The target is a DUF4265 domain-containing protein from Pseudomonadota: MEKIAFALDIDGDWPPVATEHVWCEKTGSVYELHNAPFFIQCLALGDKFTAEPDPVNGCIFDFVVVEPSGHSLAWIIERAGLKFDDHAHELSSLGLRVEGFPRFDLFAVDVPASVDSDAVNALMDRLESLGFALAFPVWRH

The starting binder is a nanobody, numbered sequentially rather than by an antibody scheme: QLQLVESGGGLVQAGGSMRLSCAASRNIASYNVGWHRQAPGKQRELVAKIKRDGTNYADSVKGRFTISRDNTKNTVYLQMNSLKVEDTAVYYCAAYSEIMEEAAWGQGTQVTVSS

Co-folded model of the target and the binder:
Amino acid sequence: MEKIAFALDIDGDWPPVATEHVWCEKTGSVYELHNAPFFIQCLALGDKFTAEPDPVNGCIFDFVVVEPSGHSLAWIIERAGLKFDDHAHELSSLGLRVEGFPRFDLFAVDVPASVDSDAVNALMDRLESLGFALAFPVWRH
Amino acid sequence: QLQLVESGGGLVQAGGSMRLSCAASRNIASYNVGWHRQAPGKQRELVAKIKRDGTNYADSVKGRFTISRDNTKNTVYLQMNSLKVEDTAVYYCAAYSEIMEEAAWGQGTQVTVSS
């Protein structure tokens, strides 16, 4: 298990950081992702990918997914007057895993491949209708 | 600033096919994306969009047009088959993200369908 840094492409104010560190397991030349990213696009928990870390700074700038895990990933920002914690039990009862980045009112939601597609899509639709800001950097459901 | 560039428009005979492309200046995998069109003297209308859980089409194009995306190329496509004179318009690519509070439009590409 290794902690790997990804270089992020900042445009204006987003993402609010230049690198994101994630936990990976490396087997030969293949990495497997072990946590949900907050800013890295196109990569979900359990995905296997290849990359060439930069020889000077060690950051990953580009990667290729070689084996998708079937997991989906959502990003959620709390808007004023909304509390994501009020929905935490509902997410956990569906088998979703939530990681918070409180500094940015940001949540990363992992959706395991086994989760029912209709149920998770209905949940995401309801969160949108309540006024949460959502994005779906990886959606396989 | 996210930039979108459409290409692939031109002149085509009715009944023909055409494929439009929309190249993004960076990764837009987390964005909602779509195609709109504006005929002379008409309001801009949604043609097709990709959402989290599927695709949506205007009734006038269902069964004839197909939207798709290739996130490895940061590109969105509109395949247009069985074209009609009524499909003549400037076609615009659009991308939107609530998280990034950003919306972008392309400059448009002309599609002209002749009888």
């Amino acid at each position: 298990m290794e902690k790997i840094a990804f270089a992020l492409d900042i445009d204006g104010d987003w993402p609010p950081v230049a690198t994101e560190h994630v936990w990976c397991e490396k087997t030969g030349s293949v990495y497997e992702l072990h946590n949900a990213p907050f800013f890295i696009q196109c990569l979900a928990l359990g995905d296997k990918f290849t990359a060439e870390p930069d020889p000077v700074n060690g950051c990953i700038f580009d990667f290729v997914v070689v084996e998708p895990s079937g997991h989906s990933l959502a990003w959620i920002i709390e808007r004023a007057g909304l509390k994501f914690d009020d929905h935490a039990h509902e997410l956990s009862s569906l088998g979703l895993r939530v990681e918070g980045f409180p500094r940015f009112d940001l949540f990363a939601v992992d959706v395991p491949a086994s989760v029912d597609s209709d149920a998770v899509n209905a949940l995401m639709d309801r969160l949108e209708s309540l006024g949460f800001a959502l994005a779906f950097p990886v959606w396989r459901h | 600033q996210l930039q979108l560039v459409e290409s692939g428009g031109g002149l085509v005979q009715a009944g023909g096919s055409m494929r439009l492309s929309c190249a993004a200046s960076r990764n837009i995998a987390s964005y909602n994306v779509g195609w709109h069109r504006q005929a002379p003297g008409k309001q801009r209308e949604l043609v097709a969009k990709i959402k989290r859980d599927g695709t949506n089409y205007a009734d006038s194009v269902k069964g004839r047009f197909t939207i798709s995306r290739d996130n490895t190329k940061n590109t969105v496509y509109l395949q247009m088959n069985s074209l009609k004179v009524e499909d003549t318009a400037v076609y615009y690519c659009a991308a939107y993200s609530e998280i990034m509070e950003e919306a972008a439009w392309g400059q448009g590409t002309q599609v002209t369908v002749s009888s």

The target's site combines hydrophobic strand residues (Trp75, Ile77, Ala133, Leu134, Ala135) with loops bearing Trp14, Gln41, Arg79, Phe136, Pro137 and Trp139. It also has two acidic patches: Asp9 and Asp11 in a loop, and the helical Asp125 and Glu128.

Each step makes one or two swaps in the parent, the best design so far. All structures, and all verdicts on whether binding rises, falls or holds, come from computation rather than measurement.

Problem: What does E98Y do in the binder's CDR3?

Solution: Predicted binding is reduced. Glu98 rests against target Ala133, whereas the tyrosine variant cannot be placed reliably, leaving no new contacts to explain the result.

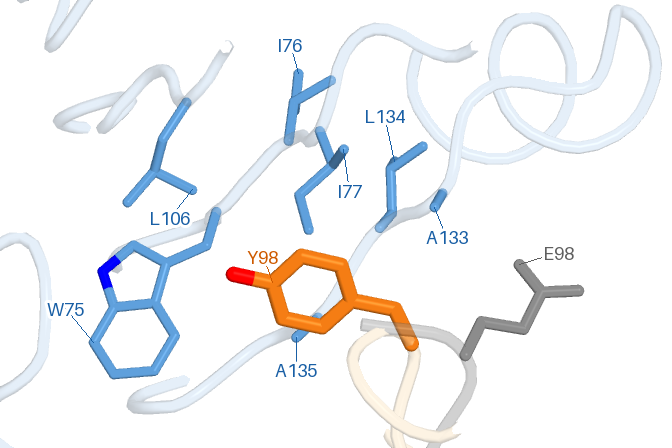
E98Y near target Trp75, Ile77 and Ala133, with the old side chain gray, the new one orange and target residues blue. Dashes in these pictures mark polar contacts in a single prediction; only those that persist from model to model count as bonds in the text.

Problem: How does S30A in CDR1 fare?

Solution: It gives a better predicted binder and becomes the parent. Alanine gives up serine's side-chain hydrogen bond to target Gln41, keeps the backbone one, and touches Gln41 and Trp75 as well as Pro137. Binder Asn27 and Ala29 gain backbone hydrogen bonds to Gln41, and binder Arg26 bonds to the backbone of target Asp9. A small nonpolar group may let the whole loop settle.

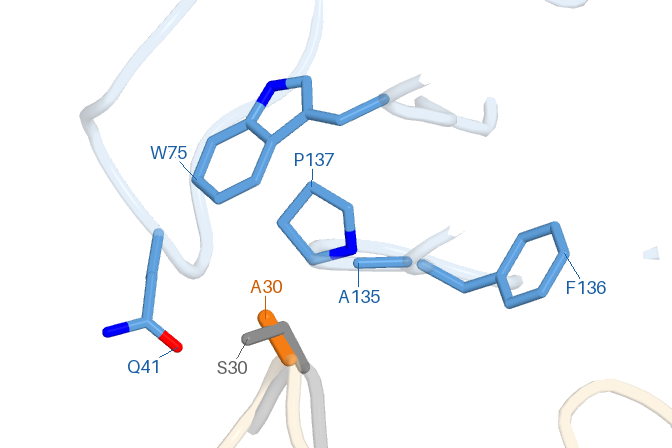
S30A beside target Gln41, Trp75 and Pro137.

Problem: What follows from M100T in CDR3?

Solution: Predicted binding improves, and the swap is carried forward. Both side chains lie against target Trp14. Elsewhere, binder Arg26 gains a salt bridge to target Asp9, while binder Ile99 loses contact with target Ile76, Ala133 and Leu134. A compact residue seems sufficient here, though this mixed exchange does not clearly explain the gain.

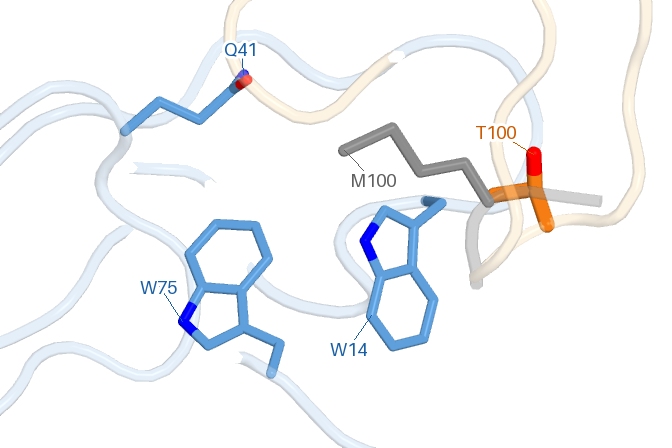
M100T with target Trp14, Gln41 and Trp75.

Problem: What about R26L/R52K, spanning CDR1 and CDR2?

Solution: A much weaker binder is expected. In the parent, Arg26 pairs with target Asp9. Binder Arg52 forms salt bridges with target Asp125 and Glu128, hydrogen bonds to Asn121, and lies against Met124, Phe136 and Trp139. The variant docks differently, with Leu26 on target Val98 and Lys52 on target Met1 and Trp23. This step cannot separate the two swaps.

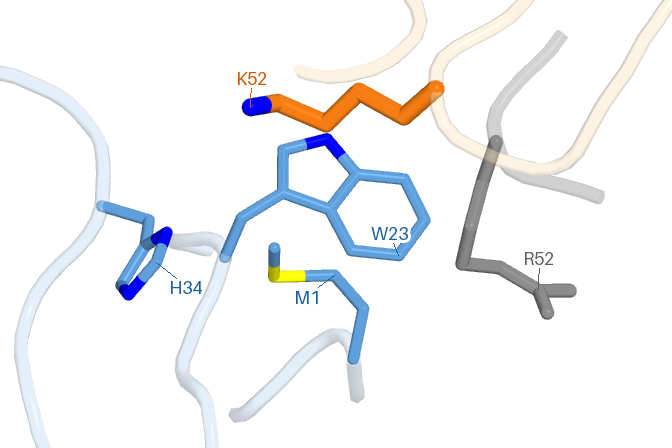
R52K near target Met1 and Trp23, with the parent overlaid on the new pose.

Problem: How does R52T affect the binder?

Solution: By the model, it is less likely to bind. The nanobody shifts position, and Thr52 meets target Trp23 instead of arginine's partners. Short, neutral threonine presumably cannot serve both the acidic helix and the neighbouring aromatic rings.

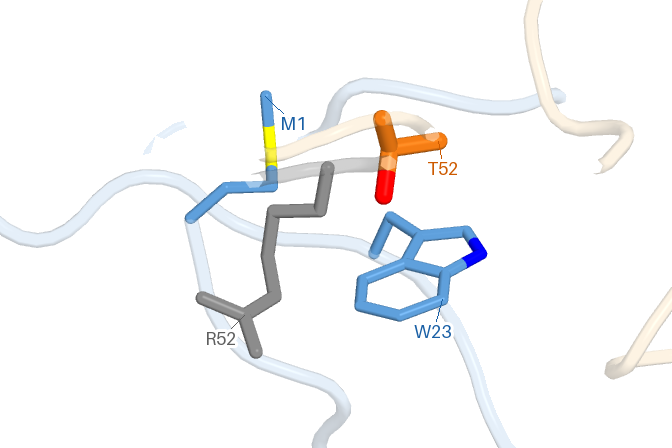
R52T near target Met1 and Trp23, with the parent overlaid on the new pose.

Problem: What happens with R26K/R52K?

Solution: Predicted binding falls sharply. Both positive charges survive, yet no dependable arrangement of the complex emerges. Charge alone apparently cannot replace at least one of these arginines at the target's acidic patches.

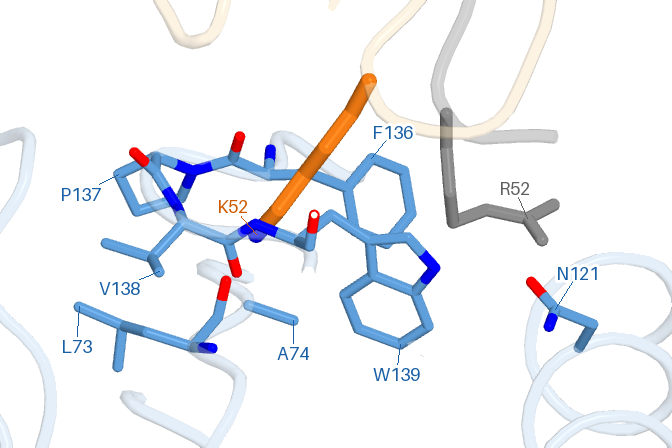
R52K placed on the parent's pose, near target Asn121, Phe136 and Trp139.

Problem: What is the effect of E98D?

Solution: The variant is a far poorer predicted binder. In the current parent, Glu98 touches target Leu134 and makes a backbone hydrogen bond to Arg79. Asp98 keeps that bond but contacts target Ala133 and sits near Glu128, where like charges may repel. Binder Arg26 also switches its salt bridge from target Asp9 to Asp11.

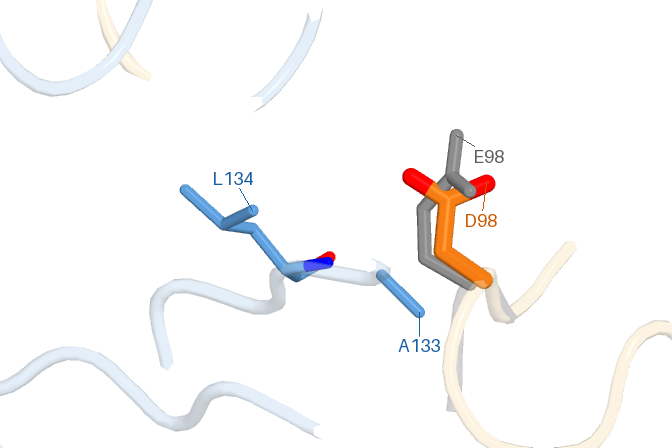
E98D beside target Ala133 and Leu134.

Problem: How does T100R compare with the parent?

Solution: It is expected to bind more weakly. Arginine keeps threonine's contact with target Trp14 and adds a hydrogen bond to its backbone, while binder Arg26 again trades target Asp9 for Asp11. The local contacts do not account for the decline.

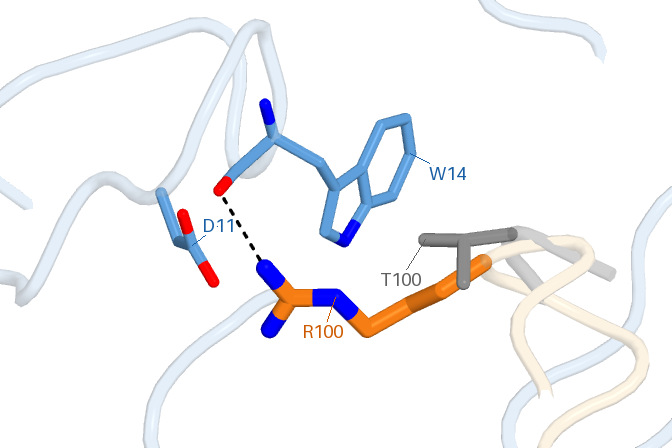
T100R with target Asp11 and Trp14.

Problem: What comes of R52M/E98Q?

Solution: Predicted binding is greatly reduced. The binder sits differently, and neither new residue holds a lasting contact. Arg52's network is gone, as are Glu98's contacts with target Arg79 and Leu134. Each swap removes a charge, and either or both could be responsible.

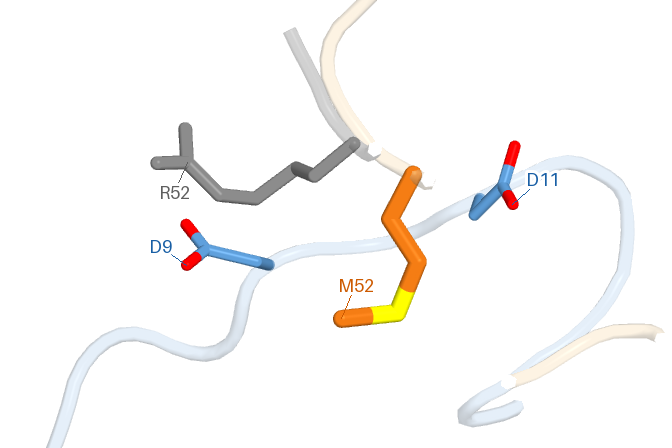
R52M with target Asp9 and Asp11, the parent overlaid on the new pose.

Problem: What does R52K do alone?

Solution: The model finds binding far less likely. Lys52 ends up against target Met1 and Trp23 in an altered pose, so this swap suffices for a large loss without any change at binder position 26. Arginine's flat guanidinium group can share hydrogen bonds among several partners and lie against rings, which lysine's amine probably cannot reproduce here.

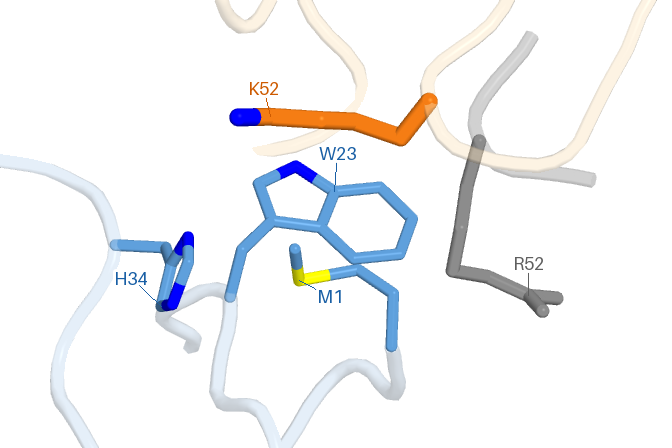
R52K near target Met1, Trp23 and His34, with the parent overlaid on the new pose.

Problem: How does E98Y fare now that the parent carries S30A/M100T?

Solution: It makes a much poorer predicted binder. Tyr98 reaches target Trp75 and Ala135 but loses glutamate's contacts with Arg79 and Leu134, while binder Arg26 adds a salt bridge to target Asp11. The aromatic packing seems not to repay what is lost.

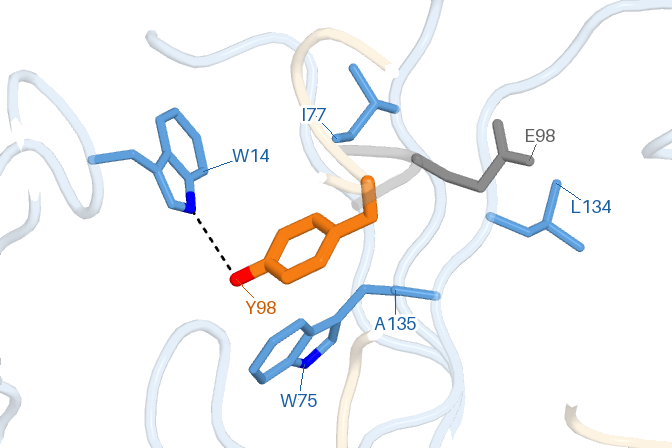
E98Y among target Trp75, Leu134 and Ala135.

Problem: And I99F, next door in CDR3?

Solution: Predicted binding drops steeply. Ile99 nestles against target Trp14, Ile77 and Ala135, and phenylalanine adds Trp75 and Ala133. Binder Arg26 and Glu98 also gain salt bridges to target Asp11 and Arg79, respectively. These additions leave the loss unexplained, though the rigid ring may fit less comfortably than a branched chain.

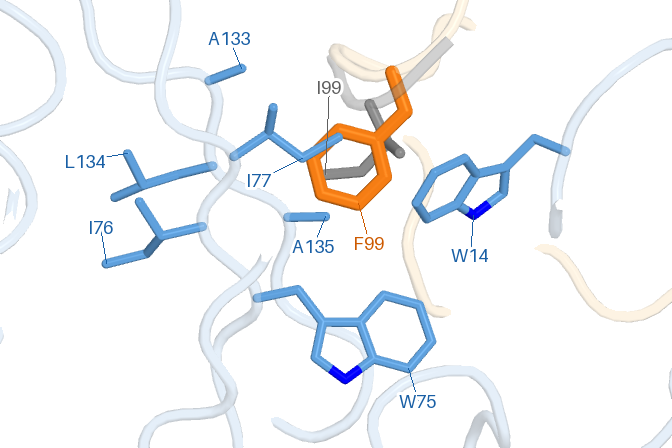
I99F among target Trp14, Trp75, Ile77 and Ala135.

Problem: What does N27R/E101R change?

Solution: The result is expected to be a far weaker binder, and it has no trustworthy pose. In the parent, Asn27 engages target Gln41 and Glu101 pairs with target Arg79. Arg101 could turn that attraction into repulsion and Arg27 could crowd CDR1, but neither is tested alone.

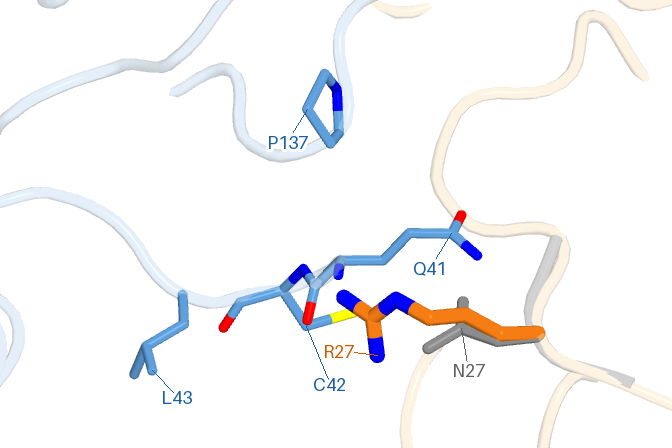
N27R placed on the parent's pose, near target Gln41, Cys42 and Pro137.

Problem: What does R26Q/E102K change?

Solution: Predicted binding is improved, and both swaps join the parent. Gln26 touches target Asp9 without arginine's salt bridge. Lys102 has no stable partner, but it replaces a glutamate that sat close to target Asp11. That aspartate gains a hydrogen bond from binder Tyr31 and loses one from binder Gln1. Relief of repulsion is plausible, although the credit belongs to the pair.

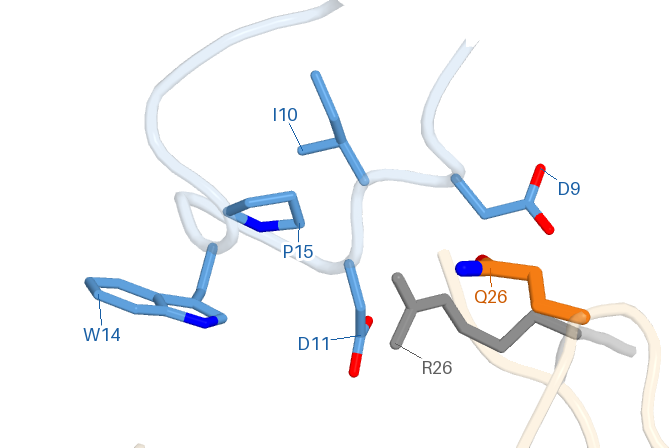
R26Q beside target Asp9, Ile10 and Asp11.

Problem: How does A30Y/R52L perform?

Solution: It is much less likely to bind, by the model, which finds no convincing placement. Tyrosine may overfill Ala30's space among target Gln41, Trp75 and Pro137, while leucine cannot make Arg52's salt bridges. Their separate shares are unknown.

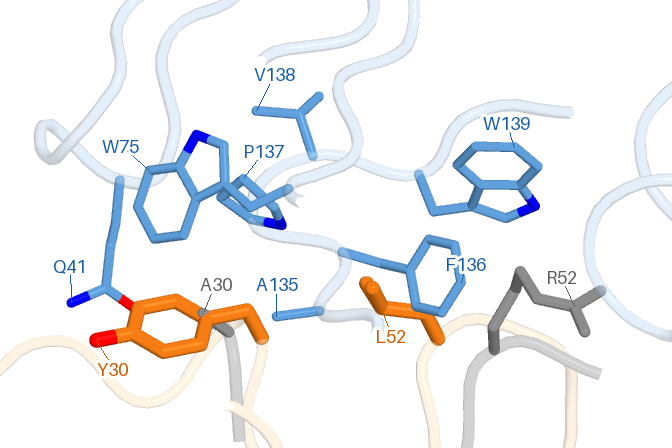
A30Y/R52L placed on the parent's pose, with target Gln41, Trp75, Pro137 and Trp139.

Problem: What about I28D in CDR1?

Solution: Predicted binding declines. Both residues only graze target Gln41, so the contacts offer little explanation. A new charge might disturb the loop or suit the partly acidic site poorly.

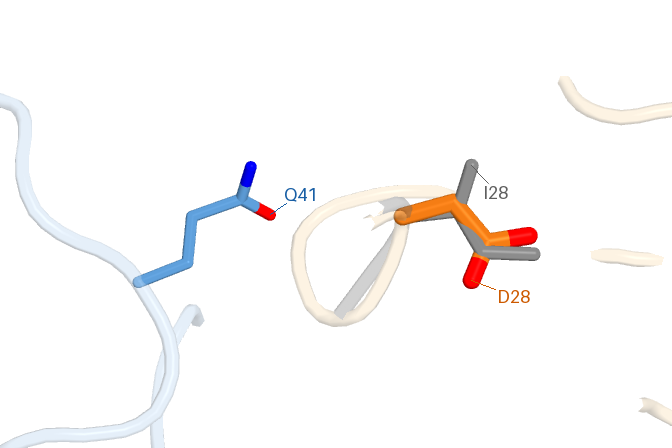
I28D near target Gln41.

Problem: What is the effect of Q26Y?

Solution: The variant is a far poorer predicted binder. Gln26 lies against target Asp9, but with tyrosine the complex cannot be modelled with confidence. A bulky ring may be hard to accommodate beside this acidic loop.

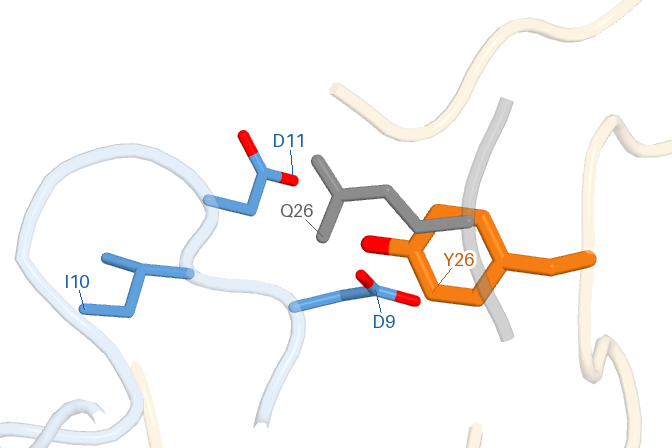
Q26Y beside target Asp9, Ile10 and Asp11.

The best design overall carries R26Q/S30A/M100T/E102K and is a far better predicted binder than the start, with a confidently modelled interface: QLQLVESGGGLVQAGGSMRLSCAASQNIAAYNVGWHRQAPGKQRELVAKIKRDGTNYADSVKGRFTISRDNTKNTVYLQMNSLKVEDTAVYYCAAYSEITEKAAWGQGTQVTVSS

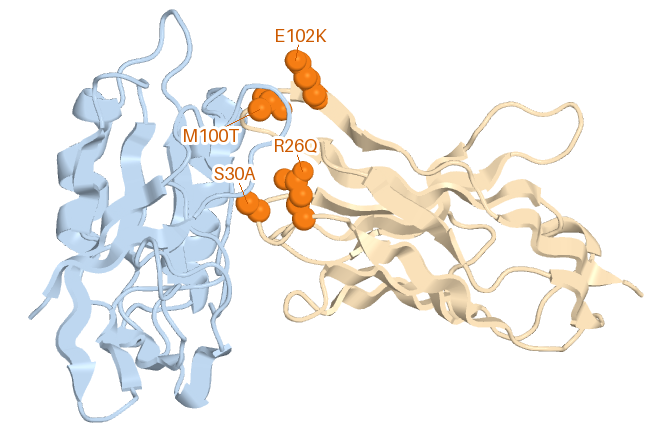
The final complex, with the target pale blue, the binder pale orange and side chains that differ from the start as orange spheres.

For this target, the predictions favor arginine at binder position 52, joining the target's acidic helix to Phe136 and Trp139. In CDR3, they favor glutamate at 98, branched isoleucine at 99 on the hydrophobic patch, and compact threonine at 100 against target Trp14. Binder Glu101 supplies a salt bridge to target Arg79, though its value is not isolated. In CDR1, they prefer a small alanine at 30, with the loop's backbone bonding to target Gln41. Near target Asp9 and Asp11, glutamine at 26 and lysine at 102 are favored as a pair.

The predictions argue against replacing binder Arg52, even with lysine, and against aromatic rings at 26, 98 or 99, aspartate at 28 or 98, and arginine at 100. At 99 and 100, they prefer the smaller side chain even when a larger one adds contacts.